# Side-chain replacements in a nanobody against the bS18 acetyltransferase

The target is [ribosomal protein bS18]-alanine N-acetyltransferase from Bacillaceae, an enzyme that acetylates the amino terminus of a ribosomal protein.

Target sequence: MMKEVKQETKVREMLIEDLPSVIVIENESFKTPWKKRDFLHDLLKNTFSHYLVIEKDKEVVGYCGIWIVLESAQITNIAISPKERGHQLGKKLFNEVLNHAREQGATELTLEVRESNVIAQNLYKHFGMKIVGKREGYYQDNGEDALVMWVKL

The binder is a 124-residue nanobody, with this starting sequence: QVQLQESGGGLVQTGGSLRLSCKASGRLNNRMTVAWSRQAPGKQREFVASIFWAFGLTYYSGSVKGRFTVSRDNAKETVYLQMNDLKPEDSAVYYCAAARVAVTDFEEEDFDYWGRGTQVTVSS

Predicted starting complex, target first:
């Protein structure tokens, strides 16, 4: 077959219309998921929140929430739909999150990640993040520790 | 499900200090806000102070700014309110509350979990 298969991926700011898709991903990804009212509150009332979505073929398949206060950014949530296996989508989303944080004036970014999630840790290290701390027993489901990772933007 | 329990209230003289504790039975996470409010007899509940778990970022009402400090202890799932230079007008029942979201303006309806309160009485 001579036709190239197009897969169009796009990262953009989250819209309220994205919430049905985002909530599905949230419910599939987290043990204590936010509900619609929580997302609406953060989108409409939290002036330091920023949300990005990643689309694949115009379907929202992932999202990231970021809080930016002055020069500091922190990821509050990042998730790709389990149906979309590729770390390529996560890599693209994370790259655009870093770009967005820089555009908003952040000079540093932090996140928490499960100590057992070596795949995500390696992705973050690829973008220059370093482990700078540990939060013992941070995750509610199994008491697992979180690693705190940091990067200068 | 988070349950909150305040402690540390009591009787103190004007100019004195107290430290209130708010202990959570569940885990507090980076999306959450913990706030202190107070209610004196015959008055509406008023915002005192809050802390965002993510950054440890704090906010204070004008009436307590410079005298009160809110802080957290991640290991103990506990938020503290250090109250210095107490005045008779600080006498109230102090309530701890937690929201599953960032709350930048105190609105009672945004808080999902509430403690039962602890009485602070400041004598002249």
């Amino acid at each position: 077959m001579m036709k190239e298969v197009k897969q169009e991926t796009k990262v953009r700011e989250m819209l309220i219309e994205d919430l049905p898709s985002v909530i599905v991903i949230e419910n599939e990804s987290f043990k204590t998921p936010w509900k619609k009212r929580d997302f609406l509150h953060d989108l409409l009332k939290n002036t330091f929140s920023h949300y990005l979505v990643i689309e694949k073929d115009k379907e929202v398949v992932g999202y990231c929430g970021i809080w930016i206060v002055l020069e500091s950014a922190q990821i509050t949530n990042i998730a790709i739909s389990p149906k979309e296996r590729g770390h390529q989508l996560g890599k693209k989303l994370f790259n655009e999150v870093l770009n967005h944080a820089r555009e908003q004036g952040a000079t540093e970014l932090t996140l928490e990640v499960r100590e057992s999630n070596v795949i995500a840790q390696n992705l973050y290290k690829h973008f220059g993040m370093k482990i700078v701390g540990k939060r013992e027993g941070y995750y509610q489901d199994n008491g697992e520790d979180a690693l705190v990772m940091w990067v200068k933007l | 499900q988070v349950q909150l329990q305040e402690s540390g209230g009591g009787l103190v003289q004007t100019g004195g200090s107290l430290r209130l504790s708010c202990k959570a039975s569940g885990r507090l996470n980076n999306r959450m806000t913990v706030a202190w409010s107070r209610q004196a007899p015959g008055k509406q509940r008023e915002f005192v102070a809050s802390i965002f778990w993510a950054f440890g970022l704090t906010y204070y009402s004008g009436s307590v700014k410079g005298r009160f400090t809110v802080s957290r202890d991640n290991a103990k799932e506990t938020v503290y309110l250090q109250m210095n230079d107490l005045k008779p007008e600080d006498s109230a029942v102090y309530y701890c509350a937690a929201a599953r979201v960032a709350v930048t303006d105190f609105e009672e309806e945004d808080f999902d979990y509430w403690g039962r309160g602890t009485q602070v009485t400041v004598s002249s």

Numbering is sequential along each chain and follows no antibody scheme. All structures and binding outcomes here are computational predictions, not measurements.

The target's site includes a helical stretch bearing Arg37, Asp38 and His41, strands bearing Trp67, Val69, Gln74 and Glu112, and loops bearing Trp34, Phe48 and Tyr138. The binder approaches it with three loops, CDR1, CDR2 and CDR3. Each step alters the parent sequence, meaning the best design so far, and is compared with it. Replacements always refer to binder residues.

## Step 1

Asn29→Leu + Asn30→Phe + Phe55→Met weakens the modelled interaction. In the parent's CDR1, Asn29 only grazes the target's Tyr138, but Asn30 hydrogen-bonds to its Glu112 and Arg135, which a phenyl ring cannot do. In CDR2, Phe55 lies against the target's Trp67, Val69 and Ser72 to Gln74. Either lost amide bonds or lost ring packing could be responsible, and the variant has no reliable pose to distinguish them.

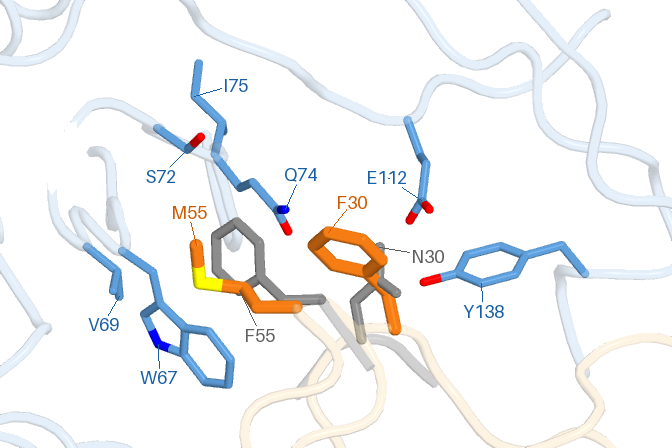
Asn30→Phe and Phe55→Met near target Trp67, Val69 and Glu112, with old side chains gray, new ones orange and target residues blue. Here and below, any dashes link polar atoms that lie close in one sampled model; some don't hold up in repeat predictions, and the text doesn't count them.

## Step 2

With Trp53→Leu + Val101→Phe, the modelled interaction again gets weaker. Trp53 in CDR2 hardly reaches the target's Arg135, whereas Val101 in CDR3 nestles against its Trp34, Asp38 and His41. A phenyl ring may be too large there, although the new contacts are uncertain and Trp53 could also support its own loop.

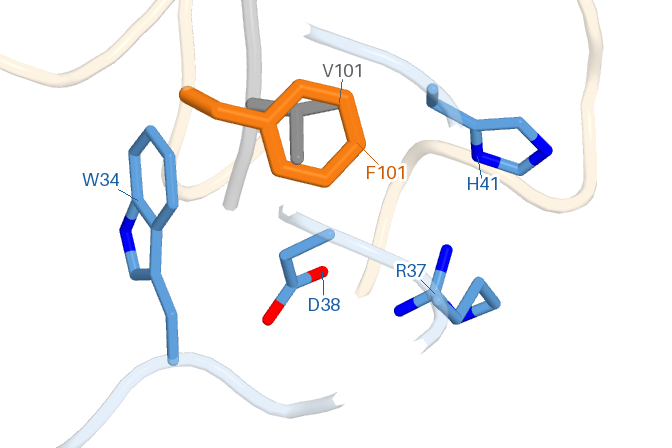
Val101→Phe beside target Trp34, Asp38 and His41.

## Step 3

Asn29→Thr leaves the modelled interaction about the same, and the parent sequence is kept. The asparagine's marginal contact with the target's Tyr138 suggests that another small polar residue has little to lose, though the threonine variant cannot be placed with confidence.

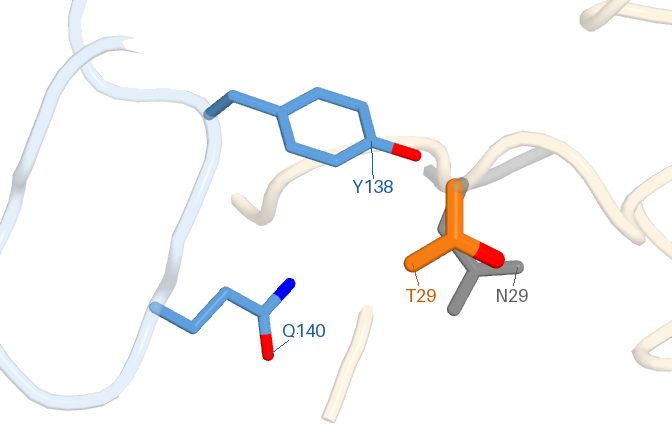
Asn29→Thr near target Tyr138 and Gln140.

## Step 4

The modelled interaction weakens under Val101→Ser + Glu109→Gln + Asp112→Ser, all in CDR3. Serine offers less nonpolar surface than Val101 to the target's Trp34, and lacks the charge with which Asp112 pairs with the target's Arg37. Glu109 has no stable target contact, so the other two are likelier causes, but no dependable pose confirms this.

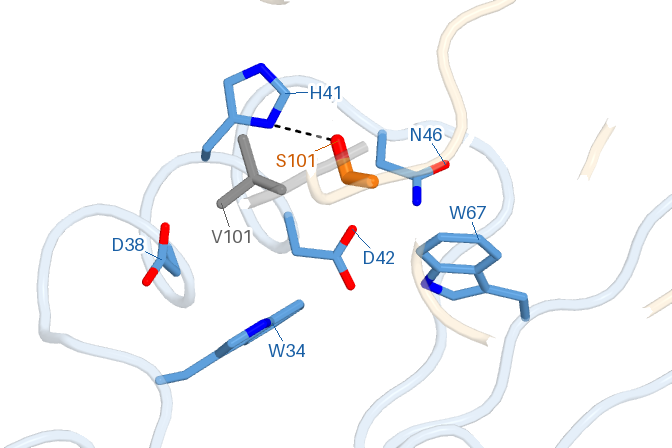
Val101→Ser among target Trp34, Asp38 and His41.

## Step 5

Asn30→Arg + Val103→Leu yields a weaker modelled interaction. Arginine puts a long, positive side chain where the binder's short amide bonds to the target's Glu112 and Arg135, and it might crowd or repel the latter. Val103 in CDR3 merely brushes the target's His41. Neither new residue is reliably positioned.

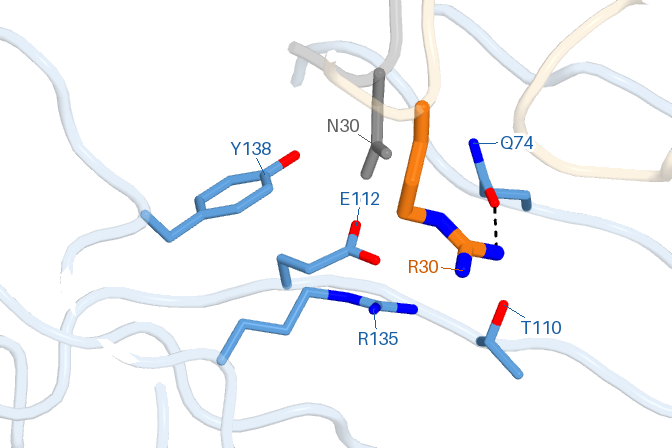
Asn30→Arg near target Gln74, Glu112 and Arg135.

## Step 6

Thr58→Lys + Arg100→Lys also makes the modelled interaction weaker. Thr58 in CDR2 has no lasting contact with the target. Arg100 in CDR3 bonds through its backbone to the target's Trp34 and forms a salt bridge with Asp38, while lying near the like-charged Arg37. Lysine keeps the charge, and with the pose unresolved, the contacts do not explain the decline.

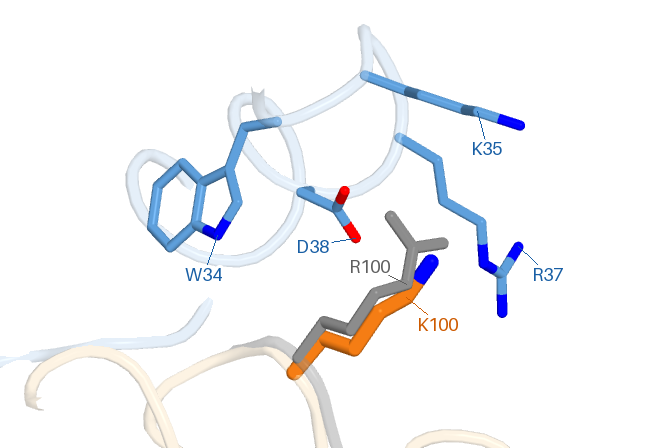
Arg100→Lys beside target Trp34, Arg37 and Asp38.

## Step 7

After Phe55→Asn + Val101→Thr, the modelled interaction is weaker. Both replacements bring polar groups to residues that rest on target tryptophans, Phe55 on Trp67 and Val101 on Trp34. Threonine preserves valine's shape but trades a methyl for a hydroxyl. Poorer nonpolar packing is a plausible cause, though no clear pose emerges.

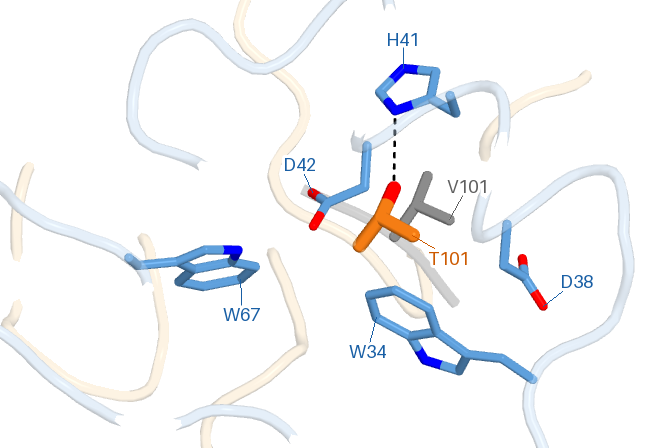
Val101→Thr against target Trp34, Asp38 and His41.

## Step 8

Arg31→Trp + Phe55→His + Ala102→Ser weakens the modelled interaction. Arg31 in CDR1 forms a salt bridge with the target's Glu26 and contacts its Trp34 and Asn77; tryptophan cannot supply that charge. The other two replacements add polarity beside the target's Trp67, which both Phe55 and CDR3's Ala102 touch. The binding geometry is uncertain, and any of the three could contribute.

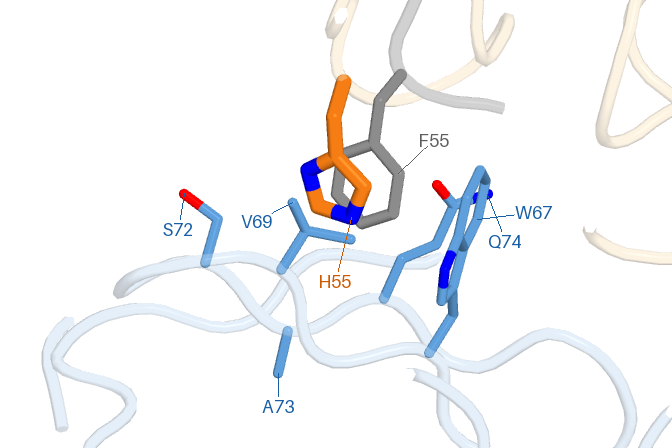
Phe55→His near target Trp67, Val69 and Gln74.

## Step 9

The modelled interaction is essentially unchanged by Thr104→Val. Old and new residues alike just skim the target's Lys45, suggesting that the hydroxyl at this CDR3 position matters little. The binder's Asn30 picks up contact with the target's Gln74 without evident benefit, and the starting design remains the parent sequence.

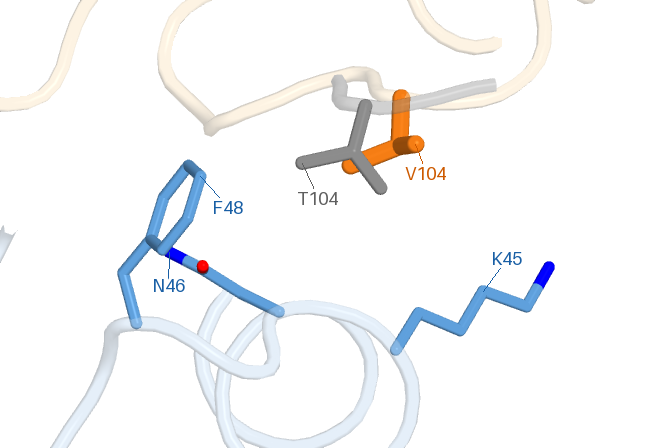
Thr104→Val near target Lys45, Asn46 and Phe48.

## Step 10

Phe55→Trp + Ala102→Asn produces a weaker modelled interaction. Both residues grow beside the target's Trp67. Ala102 also touches the target's Asn46 and bonds through its backbone to His41, so there may be little spare room. Crowding is only an inference, since the variant has no trustworthy pose.

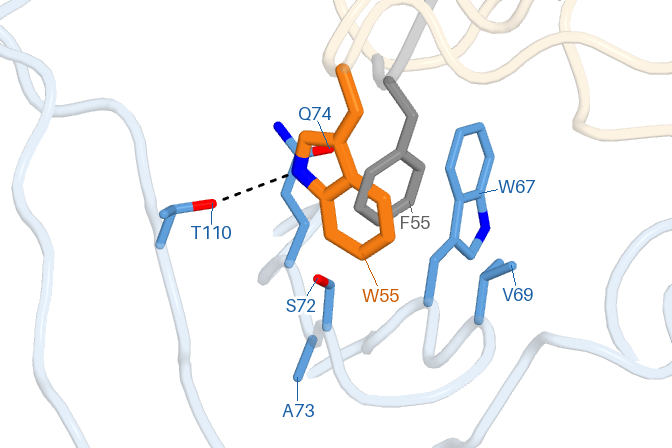
Phe55→Trp beside target Trp67, Val69 and Gln74.

## Step 11

With Asn29→Leu + Arg100→Asn, the modelled interaction gets weaker. Leucine adds a nonpolar group at the fringe near the target's Tyr138. Asparagine gives up the salt bridge to the target's Asp38, but also removes a positive charge near its Arg37. These effects pull in opposite directions, and the poorly defined pose leaves the cause open.

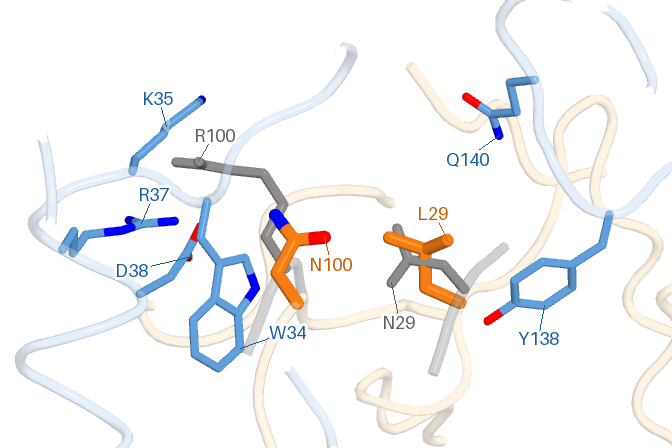
Arg100→Asn and Asn29→Leu with target Trp34, Arg37, Asp38 and Tyr138.

## Step 12

The modelled interaction is weakened by Asn30→Arg + Arg100→Lys + Val101→Pro. The first two replacements have each appeared in an earlier weaker variant. Proline additionally constrains the CDR3 backbone between binder residues 100 and 102, whose main chains bond to the target's Trp34 and His41. It could distort that segment, but no firm pose is available to show this.

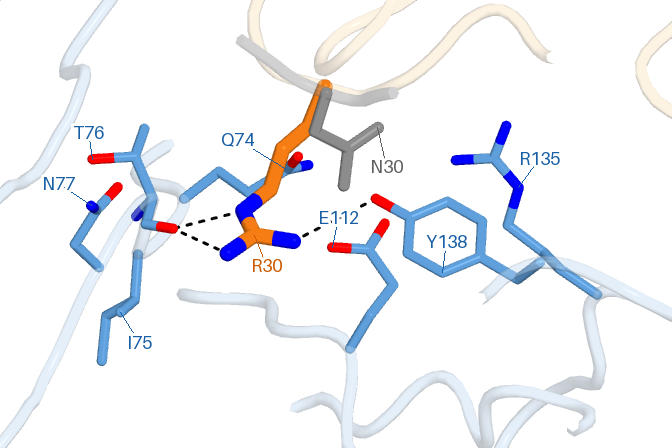
Asn30→Arg among target Gln74, Glu112, Arg135 and Tyr138.

## Step 13

Glu109→Trp + Asp110→Leu strengthens the modelled interaction, and this variant becomes the parent sequence. In CDR3, Trp109 lies against the target's Arg37, where the glutamate had no steady partner. Leu110 packs against the target's His41, replacing the aspartate's hydrogen bond. Arginine and histidine both have flat faces that suit nonpolar contact, which may explain the gain, although the two replacements cannot be credited separately. The binder's Arg27 also gains a hydrogen bond to the backbone of target Glu136.

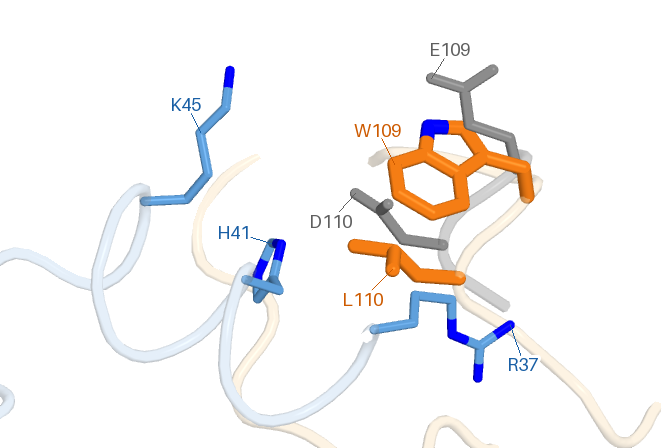
Asp110→Leu and Glu109→Trp beside target Arg37, His41 and Lys45.

## Step 14

Leu28→Arg + Ala54→Ser + Phe55→Leu makes the modelled interaction much weaker. Leu28 in CDR1 scarcely meets the target's Tyr138, but Ala54 and Phe55 in CDR2 both cover its Trp67. Adding a hydroxyl while removing the neighbouring ring may undermine that patch. With no convincing pose, the new arginine cannot be excluded as a cause.

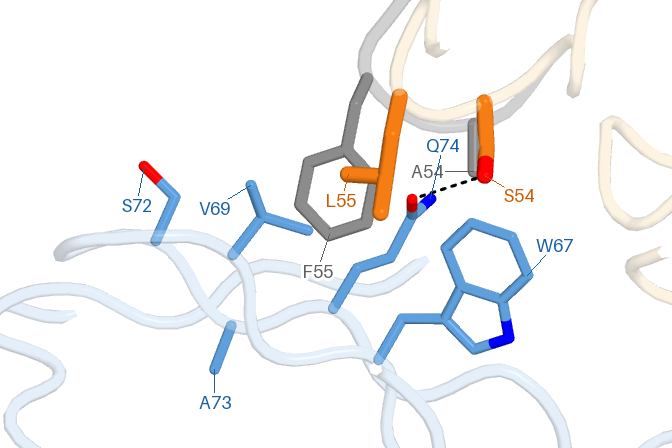
Phe55→Leu and Ala54→Ser near target Trp67, Val69 and Gln74.

## Step 15

The modelled interaction becomes much stronger with Phe52→Leu, which is carried into the parent sequence. In CDR2, the phenylalanine packs against the target's Phe48, whereas leucine reaches both Phe48 and Trp67. The binder's Arg31 now touches that tryptophan too. This lone replacement accounts for the gain, probably because a smaller, branched side chain fits the two aromatic residues better and lets the binder settle closer.

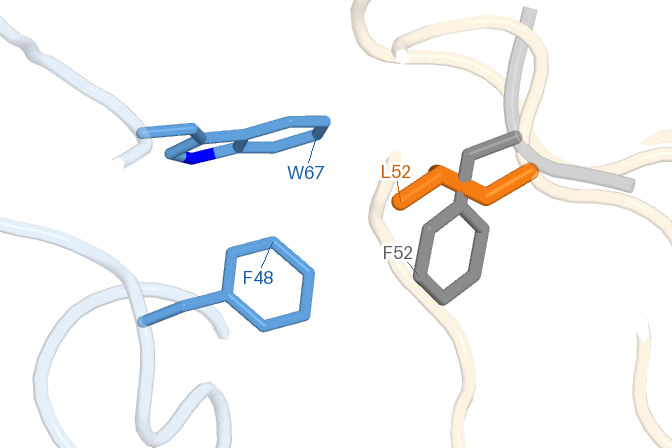
Phe52→Leu with target Phe48 and Trp67.

## Step 16

Asn30→Gln + Phe55→Ile + Leu57→Val leaves the modelled interaction far weaker. Asn30 hydrogen-bonds to the target's Gln74, Glu112 and Arg135, while the longer glutamine bonds instead to Asn77, Tyr138 and the backbone of Thr76. Ile55 keeps most of the ring's partners but loses the target's Ser72. In CDR2, Val57 rests on the target's Val69, where leucine grazed Phe48.

Elsewhere, the binder's Arg31 and Ala54 lose the target's Trp67, and Asn29 loses its Tyr138. A new salt bridge from binder Glu107 to target Lys45 does not compensate, suggesting that the displaced contacts matter more.

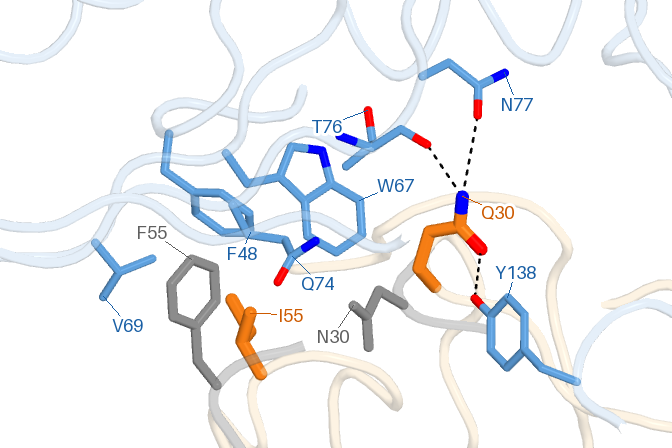
Asn30→Gln and Phe55→Ile with target Trp67, Val69, Thr76, Asn77 and Tyr138.

## Step 17

Asn29→Thr + Met32→Ser + Arg100→Asn gives a stronger modelled interaction, and all three replacements are kept. Thr29 touches the target's Tyr138 more lightly than asparagine does, and neither residue at CDR1 position 32 makes steady contact. Asn100 retains the backbone bond to the target's Trp34. It loses the Asp38 salt bridge and a bond to the backbone of Pro33, but no longer places a positive charge near the target's Lys35.

The binder's Asp112 now pairs with that lysine, while Leu110 and the backbone of Trp109 engage the target's Arg37. Relief of repulsion may help CDR3 settle. However, Arg100→Asn also belongs to the weaker variant of step 11, so any benefit seems to depend on context.

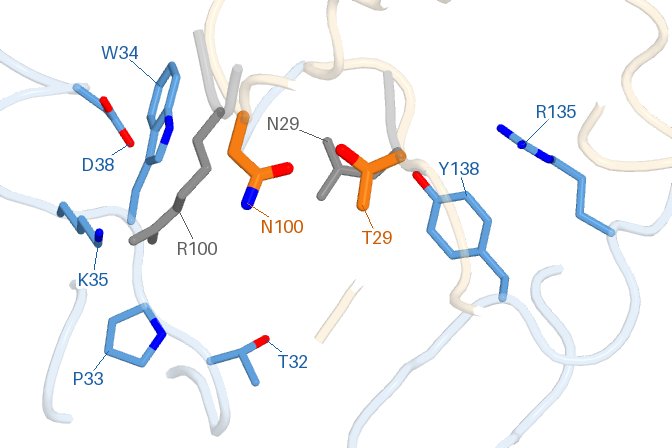
Arg100→Asn and Asn29→Thr with target Trp34, Lys35, Asp38 and Tyr138.

## What the target asks of a binder

The best design is that of step 17, carrying Asn29→Thr + Met32→Ser + Phe52→Leu + Arg100→Asn + Glu109→Trp + Asp110→Leu. Its modelled interaction is far stronger than the starting design's, and its interface is predicted with moderate confidence.

Final sequence: QVQLQESGGGLVQTGGSLRLSCKASGRLTNRSTVAWSRQAPGKQREFVASILWAFGLTYYSGSVKGRFTVSRDNAKETVYLQMNDLKPEDSAVYYCAAANVAVTDFEEWLFDYWGRGTQVTVSS

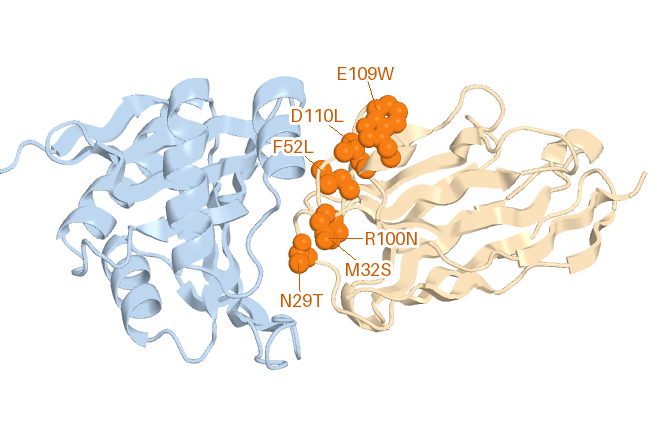
The whole final complex, with the target pale blue, the binder pale orange and side chains that differ from the start as orange spheres.

The predictions favor close nonpolar coverage of the target's Phe48, Trp67 and Val69 by the binder's Leu52, Ala54, Phe55, Leu57 and Ala102, with Arg31 also resting on Trp67. Leucine at position 52 has the clearest support. Along the target's helix, they favor compact Val101 against Trp34 and His41, and the Trp109 and Leu110 pair near Arg37 and His41.

The favored polar contacts are a short amide at binder position 30 for the target's Gln74, Glu112 and Arg135, and an acid at binder position 112 for its Lys35 and Arg37. The final model adds backbone bonds from binder positions 100 and 102, and a salt bridge from framework Glu77 to the target's Arg135. Binder positions 29 and 104 appear to tolerate the conservative changes tested singly.

The predictions discourage enlarging Asn30, replacing Phe55, changing the size or polarity of Val101, and adding polar groups at Ala54 or Ala102. Every such variant has a weaker modelled interaction, although each carries other replacements too, so these cautions are less certain than the preference for Leu52.